# A minibinder on the strands of a DUF4286 protein

A phenylalanine lay midway along one strand of the target, a DUF4286 domain-containing protein from a Bacteroidota bacterium, offering its aromatic ring to an 86-residue minibinder. Every structure and outcome described here came from a computational model, and none was measured in the laboratory.

Target sequence: MIIYNTTINVNDDIVDDFINWIKQKYIPKIIDTRLFIEVNLFEVLVEEEMGGITFSLQHSIRSIDDYNEFNEKYFQKFDKMFYDKFTNNYVTFSSILQKVEL

Starting binder sequence: GLTAIREVDGGRLTLTLEFEPNITDEDLDEAIAIVKELLEENKDDKMSQTVLRPGLDVIEAIKNSDDPRARSHPQVFTWRIPVPNQ

Predicted structure:
């Protein structure tokens, strides 16, 4: 299992709109691709830097092959959805995590 | 090896750093240099700092780790930030 994590810092004045948009628009559309097991949004509780609120948007994916398909076919669509909605009011850092079997 | 991919669209920079398995010190040093340059170019942009700094911290943690598993798997890091020169 793979976690595609996106850390997102958003401007203070759009936080409520961001949370609602993730719930009502983003998650339903990205789940419709059928590449994701689930998608969850977390607020980062400990921040040392000034400005905005930071979230972790975690996408659970069955395999690296499904991530590669998302990246090839869908990444630009969802990236554009974010930009069309929020423009310069957010920044992101994404990484890929492999589940360690315990 | 490290592959660094830089794309600019609509006033936004996408930086992707792709590491092949068995990540070397040379790969990590190159990645650190790239991210540090972006931090300096964006020193007046607090939002960009909030995502560039944690990414740099992860790359530096990989370099400083005594655990060989930190380097055995491929890694992909992606940033989306404003273009530094407006």
């Amino acid at each position: 299992m793979i976690i595609y994590n996106t850390t997102i810092n958003v401007n203070d004045d759009i936080v409520d709109d961001f949370i609602n948009w993730i719930k009502q628009k983003y998650i339903p559309k990205i789940i419709d691709t059928r590449l994701f097991i689930e998608v969850n949004l977390f607020e980062v509780l400990v921040e040392e830097e000034m400005g905005g609120i930071t979230f972790s948007l975690q996408h659970s994916i069955r395999s690296i092959d499904d991530y590669n398909e998302f990246n090839e076919k869908y990444f630009q669509k969802f990236d554009k959805m974010f930009y069309d909605k929020f423009t310069n009011n957010y920044v992101t850092f994404s990484s890929i995590l492999q589940k360690v079997e315990l | 090896g490290l592959t660094a991919i830089r794309e600019v669209d609509g006033g936004r920079l996408t930086l992707t750093l792709e590491f092949e398995p068995n990540i070397t010190d040379e790969d990590l040093d190159e990645a650190i240099a790239i991210v540090k340059e972006l931090l300096e170019e964006n020193k007046d942009d607090k939002m960009s700092q909030t995502v560039l700094r944690p990414g740099l911290d992860v790359i530096e943690a990989i370099k400083n780790s005594d655990d060989p598993r930190a380097r055995s798997h491929p890694q992909v890091f992606t940033w989306r930030i404003p273009v530094p020169n407006q």

That ring was the target's Phe93. The binder's third strand paired with the target's Thr92 and Ser94 through backbone hydrogen bonds, its second helix lay across the neighboring surface, and its second strand reached Tyr83. Each trial altered the binder and was compared with the baseline, the best design up to that point.

## The paired strand

Trial 1 made p.Arg80Lys in the third strand, and predicted affinity was higher. Like the arginine, the lysine formed a salt bridge with the target's Asp79 and a backbone hydrogen bond with Thr92, but it also rested against Phe75. Its flexible hydrocarbon stem may have found the ring while keeping the charge in place. This design became the baseline.

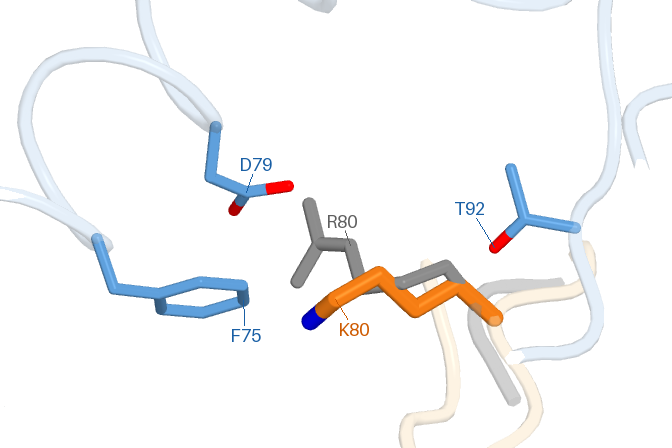
The p.Arg80Lys site with the target's Phe75, Asp79 and Thr92; in close-ups, the old side chain is gray, the new one orange and the target's residues blue. In every panel, a dashed line is a polar contact in that particular model; some don't hold up in repeat predictions, and the text doesn't count them.

In trial 2, p.Trp79Arg was predicted to be severely damaging. The binder's tryptophan had lain against the target's Phe93, and with arginine the model could not place the binder reliably. A flexible, charged side chain was probably a poor substitute for a broad aromatic face. Trp79 stayed.

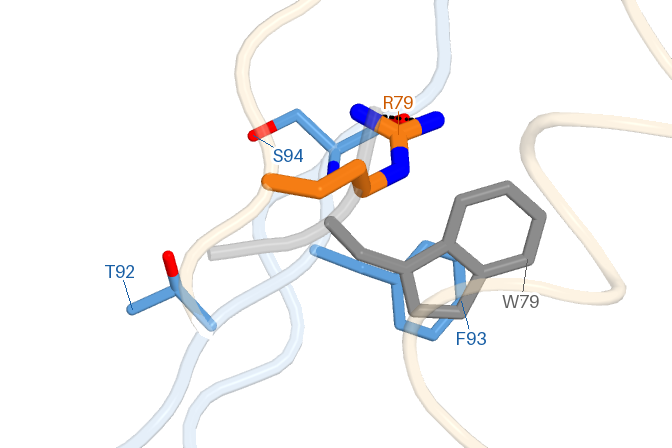
The p.Trp79Arg site with the target's Thr92, Phe93 and Ser94.

## The face of the second helix

Trial 3 introduced p.Thr50Val, which left the binder far less likely to bind, by the model. The threonine had touched the target's Asn9 and Met50, whereas the variant had no dependable docking position. Valine is nearly the same shape but lacks the hydroxyl, suggesting a need for polarity here, although the old contacts alone did not explain so large a loss. Threonine was retained.

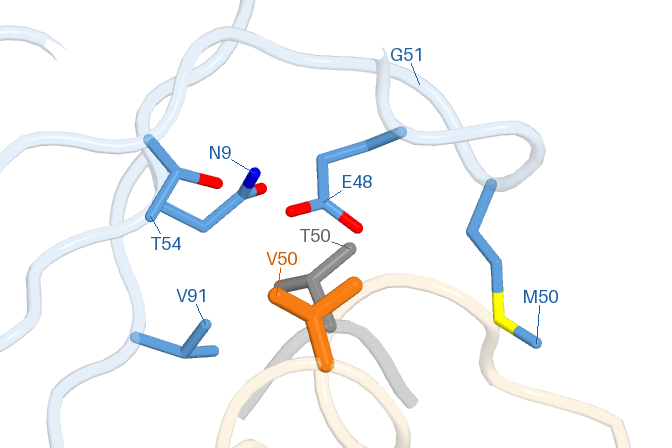
The p.Thr50Val site with the target's Asn9, Glu48, Met50, Gly51, Thr54 and Val91.

With p.Val51Asp, in trial 4, predicted affinity was much lower. The valine had sat on the target's Val91, Thr92 and Phe93; with aspartate, the arrangement of the complex became uncertain. Burying a carboxylate on this largely nonpolar patch would be expected to strip away its water with little in return. The mutation was dropped.

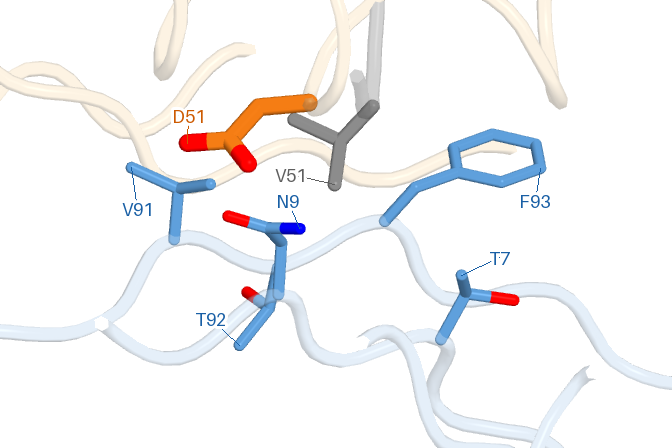
The p.Val51Asp variant laid onto the earlier design's pose, with the target's Thr7, Asn9, Val91, Thr92 and Phe93.

## The second strand and the target's helix

Trial 5, p.Arg12Phe, scored below the baseline. In that baseline, the binder's Arg12 formed a salt bridge with the target's Asp79 and a hydrogen bond to Tyr90. Phenylalanine could make neither and instead leaned on Tyr83, Thr87 and Tyr90. The new packing apparently did not repay the lost polar bonds, and arginine remained.

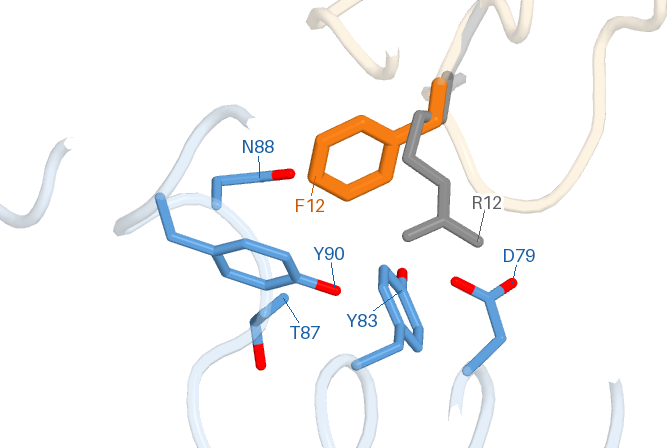
The p.Arg12Phe site with the target's Asp79, Tyr83, Thr87, Asn88 and Tyr90.

## Around Val91 and Phe93

Trial 6 combined p.Gln49Ile/p.Ile81Trp and was predicted to be highly damaging. In the second helix, Gln49 had only grazed the target's Met50, while Ile81, in the third strand, had rested on Val91. The model found no convincing complex for the pair. Tryptophan may have been too bulky beside the paired strands, but the two effects could not be separated, and neither mutation was kept.

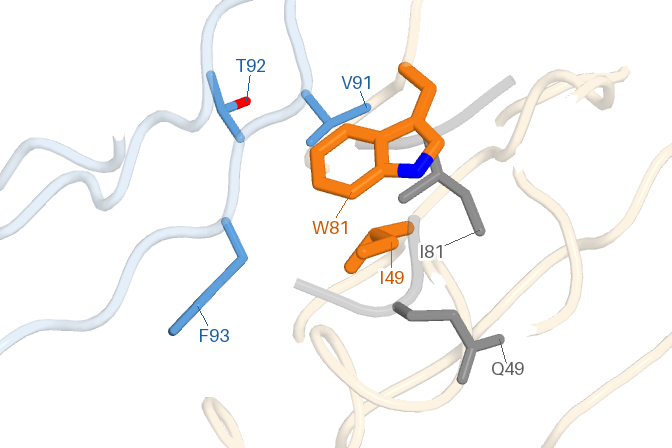
The p.Gln49Ile/p.Ile81Trp variant with the target's Val91, Thr92 and Phe93.

Trial 7 combined p.Val58Glu/p.His73Pro, and the design was more likely to bind, by the model. Val58, in the second helix, had made no lasting contact; the longer glutamate lay along the target's Phe93 and hydrogen-bonded to Ser95. Loop position 73 stayed clear of the target with either residue, although the adjacent Pro74 now touched the target's Ile64. Added reach, a stiffer loop or both could have helped. Both mutations entered the baseline.

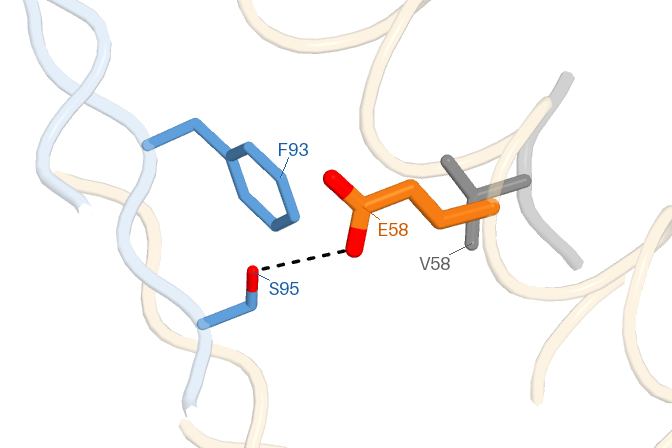
The p.Val58Glu site with the target's Phe93 and Ser95.

In trial 8, p.Ile81Val was predicted to be tolerated, with no clear gain or loss. Valine covered the target's Val91 as isoleucine had, though the binder's Lys46 lost touch with the target's Met50. Either branched, nonpolar side chain seemed sufficient for this strand position. The baseline kept Ile81.

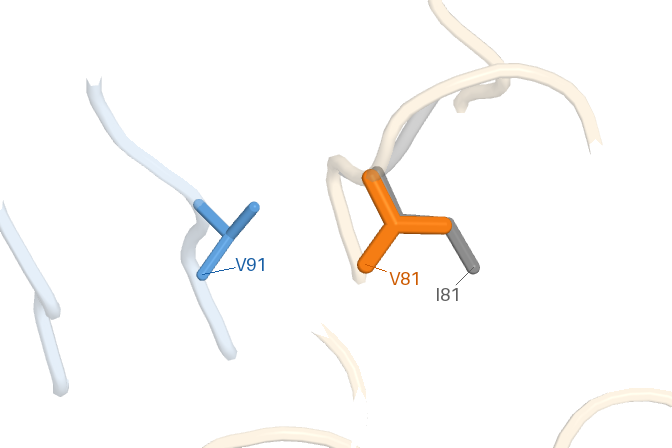
The p.Ile81Val site with the target's Val91.

Trial 9 shortened an acidic side chain with p.Glu58Asp, and predicted affinity was essentially unchanged. Aspartate only brushed the target's Phe93 and Ser95, giving up the glutamate's packing and hydrogen bond, while the binder's Arg69 gained contact with Val100. Either the glutamate's contacts were worth little or the new one offset them, a further reason not to credit Glu58 alone for trial 7. Glutamate stayed.

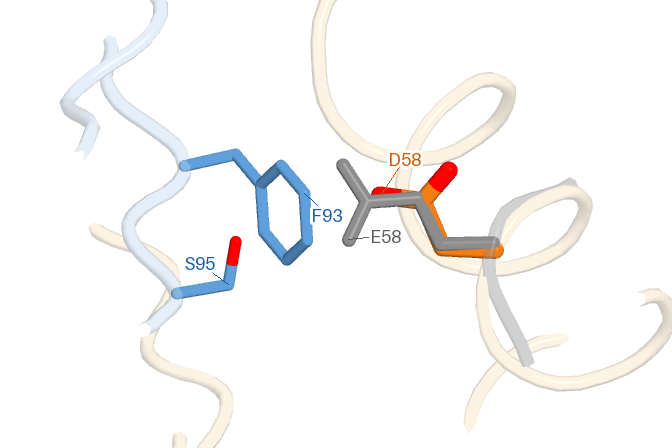
The p.Glu58Asp site with the target's Phe93 and Ser95.

## The polar margins

Trial 10, p.Arg12His, scored far below the baseline. Histidine lay against the target's Tyr83 and Asn88, without arginine's bonds to Asp79 and Tyr90. The binder's Lys80 also moved from Phe75 to Tyr90, and Lys46 left the target's Met50. Both rings tried at position 12 lacked arginine's reach and dependable positive charge, a plausible reason for both losses. Arg12 was preserved.

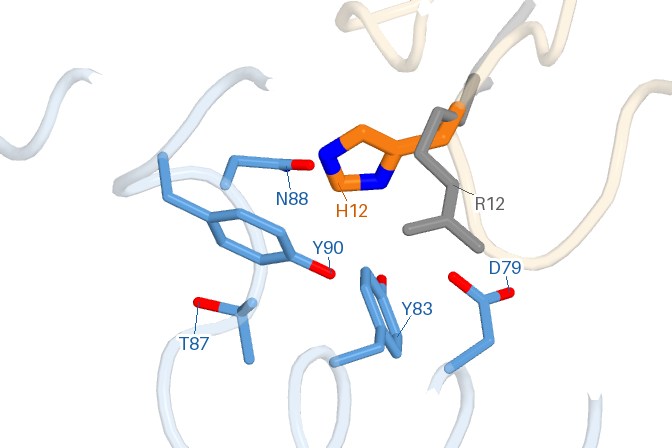
The p.Arg12His site with the target's Asp79, Tyr83, Thr87, Asn88 and Tyr90.

After p.Met47Arg/p.Pro82Asp, in trial 11, the binder was about as likely to bind as before, by the model. Met47, in the second helix, had spread over the target's Asn9, Val10, Asn11, Tyr90 and Val91. Arginine touched Asn9, Asn89 and Tyr90 and hydrogen-bonded to Asn11 and the Asn88 backbone. At the end of the third strand, aspartate only skimmed Asn88, Tyr90 and Val91, where proline had pressed on Val91. The Lys46 contact with Met50 also disappeared. New polar bonds may have balanced lost packing, and the baseline stood.

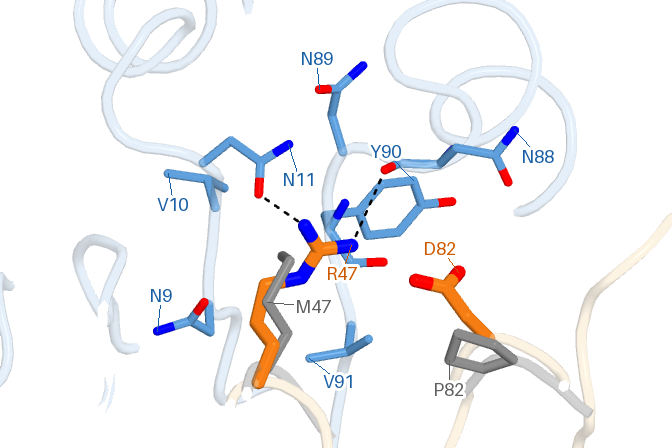
The p.Met47Arg/p.Pro82Asp sites with the target's Asn9, Val10, Asn11, Asn88, Asn89, Tyr90 and Val91.

Trial 12 paired p.Met47His/p.Thr78Leu and scored level with the baseline. Histidine traded methionine's broad coverage for a hydrogen bond to the target's Asn9 and contact with Asn11 and Gly51; the binder's Thr50 also bonded to Asn9. In the third strand, leucine kept the backbone hydrogen bond with Ser94 and added packing on Phe75 and Ser94. The asparagine-rich patch seemed to accept a polar partner, though opposing effects could have cancelled. Neither mutation was adopted.

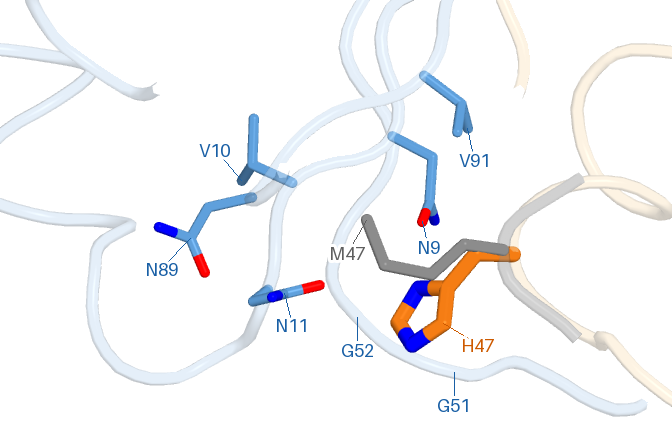
The p.Met47His site with the target's Asn9, Val10, Asn11, Gly51, Gly52, Asn89 and Val91.

For p.Met47Tyr/p.Val76Ala, in trial 13, predicted affinity was far lower. Tyrosine hydrogen-bonded to the target's Asn11 and touched Val91, but lost methionine's contacts with Asn9, Val10 and Tyr90. In the third strand, Val76 had rested on the target's Ile96, whereas alanine made only glancing contact with Tyr67, Ser94, Ser95 and Ile96. Pro74 also parted from Ile64. A bulky ring at one site or thinner packing at the other could have been responsible, and both were discarded.

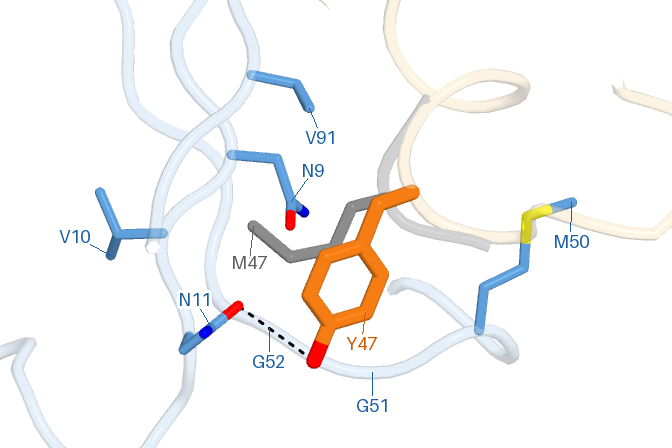
The p.Met47Tyr site with the target's Asn9, Val10, Asn11, Met50, Gly51, Gly52 and Val91.

## The nonpolar center

Trial 14 tested p.Trp79Val, which was predicted to be strongly damaging. Valine still touched the target's Phe93, but the binder's Glu58 no longer did, and Arg12 exchanged its bonds to Asp79 and Tyr90 for one to the Tyr90 backbone. New contacts from Thr50 to Asn9 and from Val51 to Thr7 did not compensate. Taken with the arginine variant, this suggested that the large aromatic ring helped seat the whole interface. Tryptophan remained.

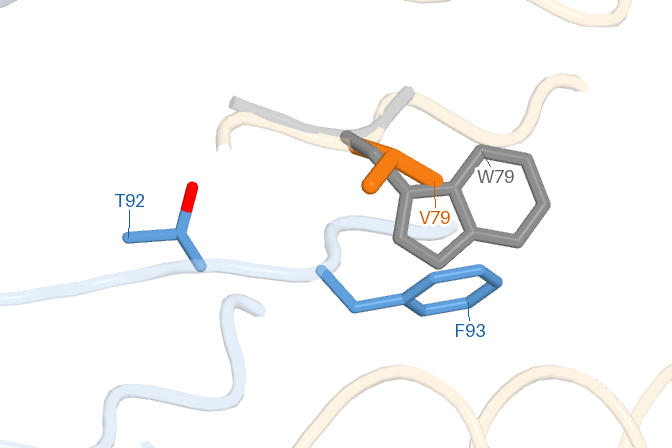
The p.Trp79Val site with the target's Thr92 and Phe93.

In trial 15, p.Val51Met scored well below the baseline, by a wide margin. Methionine kept valine's contacts with the target's Val91, Thr92 and Phe93 and extended to Thr7, while Pro74 gained contact with Ile96. However, the binder's Met47 left Val10, and Glu58 lost its hydrogen bond to Ser95. The longer side chain may have displaced the helix. With aspartate also disfavored, the position appeared to need something both compact and nonpolar, and Val51 was kept.

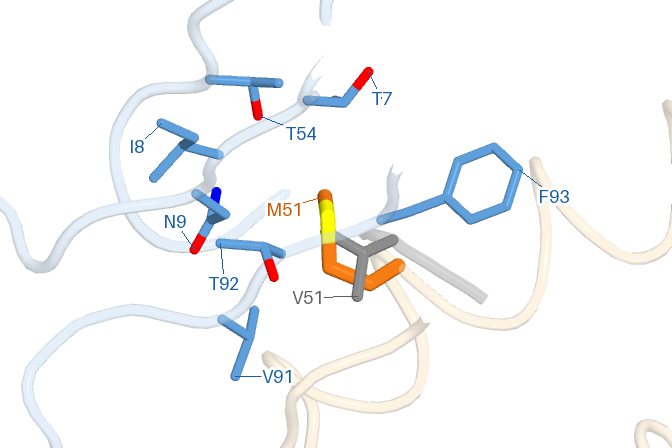
The p.Val51Met site with the target's Thr7, Ile8, Asn9, Thr54, Val91, Thr92 and Phe93.

Trial 16 made p.Pro54Val in the second helix, a mutation predicted to be advantageous. Proline had scarcely reached the target's Phe93; valine settled against the ring, while Val51 drew away from it. Better nonpolar coverage may have helped, as may the return of a backbone NH, which proline cannot offer to a helix. Val54 joined the baseline.

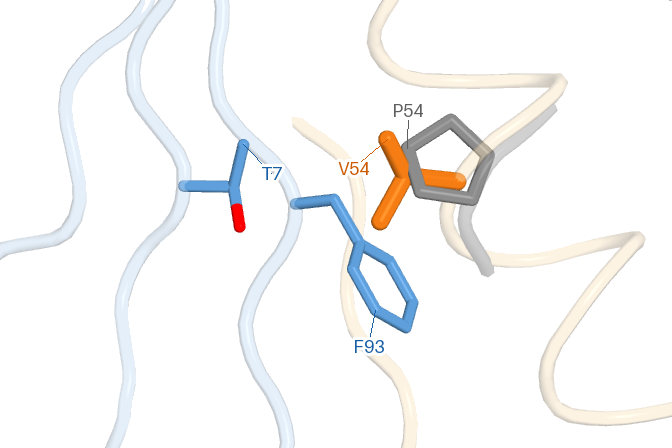
The p.Pro54Val site with the target's Thr7 and Phe93.

## The rim near Tyr90 and Glu49

With p.Pro82Phe, in trial 17, predicted affinity was higher. Proline had contacted only the target's Val91, whereas phenylalanine spread across Asn88, Tyr90 and Val91. The binder's Met47 gave up its packing on Tyr90, and Thr50 its packing on Asn9. A broad ring seemed to cover this surface better than proline, or the aspartate that had skimmed it earlier. This variant became the baseline.

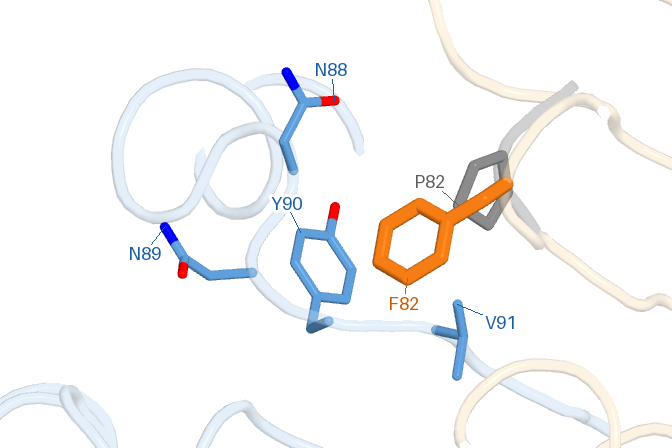
The p.Pro82Phe site with the target's Asn88, Asn89, Tyr90 and Val91.

Trial 18, p.Lys46Arg in the second helix, left predicted affinity about the same. Lysine had lain against the target's Glu49 and formed a salt bridge with it; arginine rested on Met50 instead. The binder's Thr50 lost its packing and backbone hydrogen bond with Met50 but touched Asn9 again, and Val76 regained Ile96. These peripheral contacts appeared interchangeable, and Lys46 stayed.

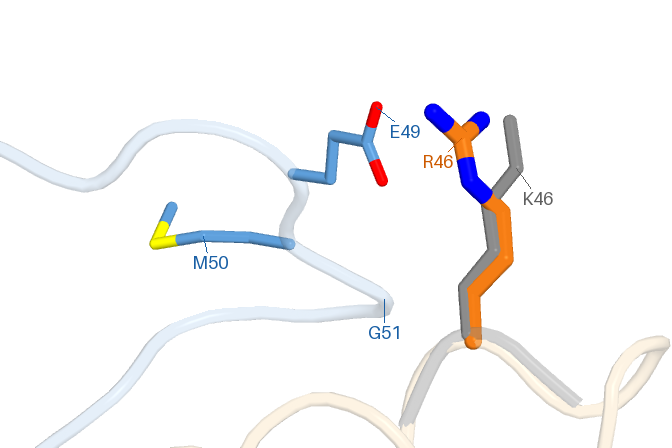
The p.Lys46Arg site with the target's Glu49, Met50 and Gly51.

## The whole interface

The best design was that of trial 17, carrying p.Pro54Val/p.Val58Glu/p.His73Pro/p.Arg80Lys/p.Pro82Phe. It scored far above the starting binder, and the model was confident of its interface.

Final binder sequence: GLTAIREVDGGRLTLTLEFEPNITDEDLDEAIAIVKELLEENKDDKMSQTVLRVGLDEIEAIKNSDDPRARSPPQVFTWKIFVPNQ

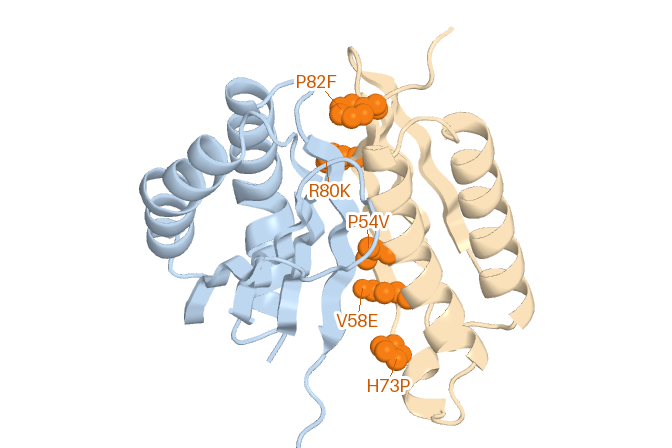
The final complex, with the target pale blue, the binder pale orange and the side chains that differ from the start as orange spheres.

The predictions favored a binder strand paired with the target's Thr92 and Ser94 through positions 80 and 78, with nonpolar side chains enclosing Val91 and Phe93. Around Phe93 lay the binder's Phe77, the large aromatic Trp79 and Val54. Val91 was best served by a compact valine at 51, isoleucine or valine at 81, and a phenylalanine at 82 that also reached Tyr90.

Around that center, the model preferred positive charges facing the target's Asp79: arginine at 12, also bonded to Tyr90, and lysine at 80, also resting on Phe75. It favored threonine at 50, whose hydroxyl could bond to the neighboring loop. Positions 46 and 58 accepted like-charged substitutes, and 47 accepted arginine or histidine in the combinations tried.

The predictions argued against replacing the ring at 79 with a small or charged side chain, adding charge or length at 51, removing the hydroxyl at 50, or exchanging Arg12 for a ring. Tryptophan at 81, isoleucine at 49, tyrosine at 47 and alanine at 76 remained suspect, each having been tested only within a pair predicted to be damaging.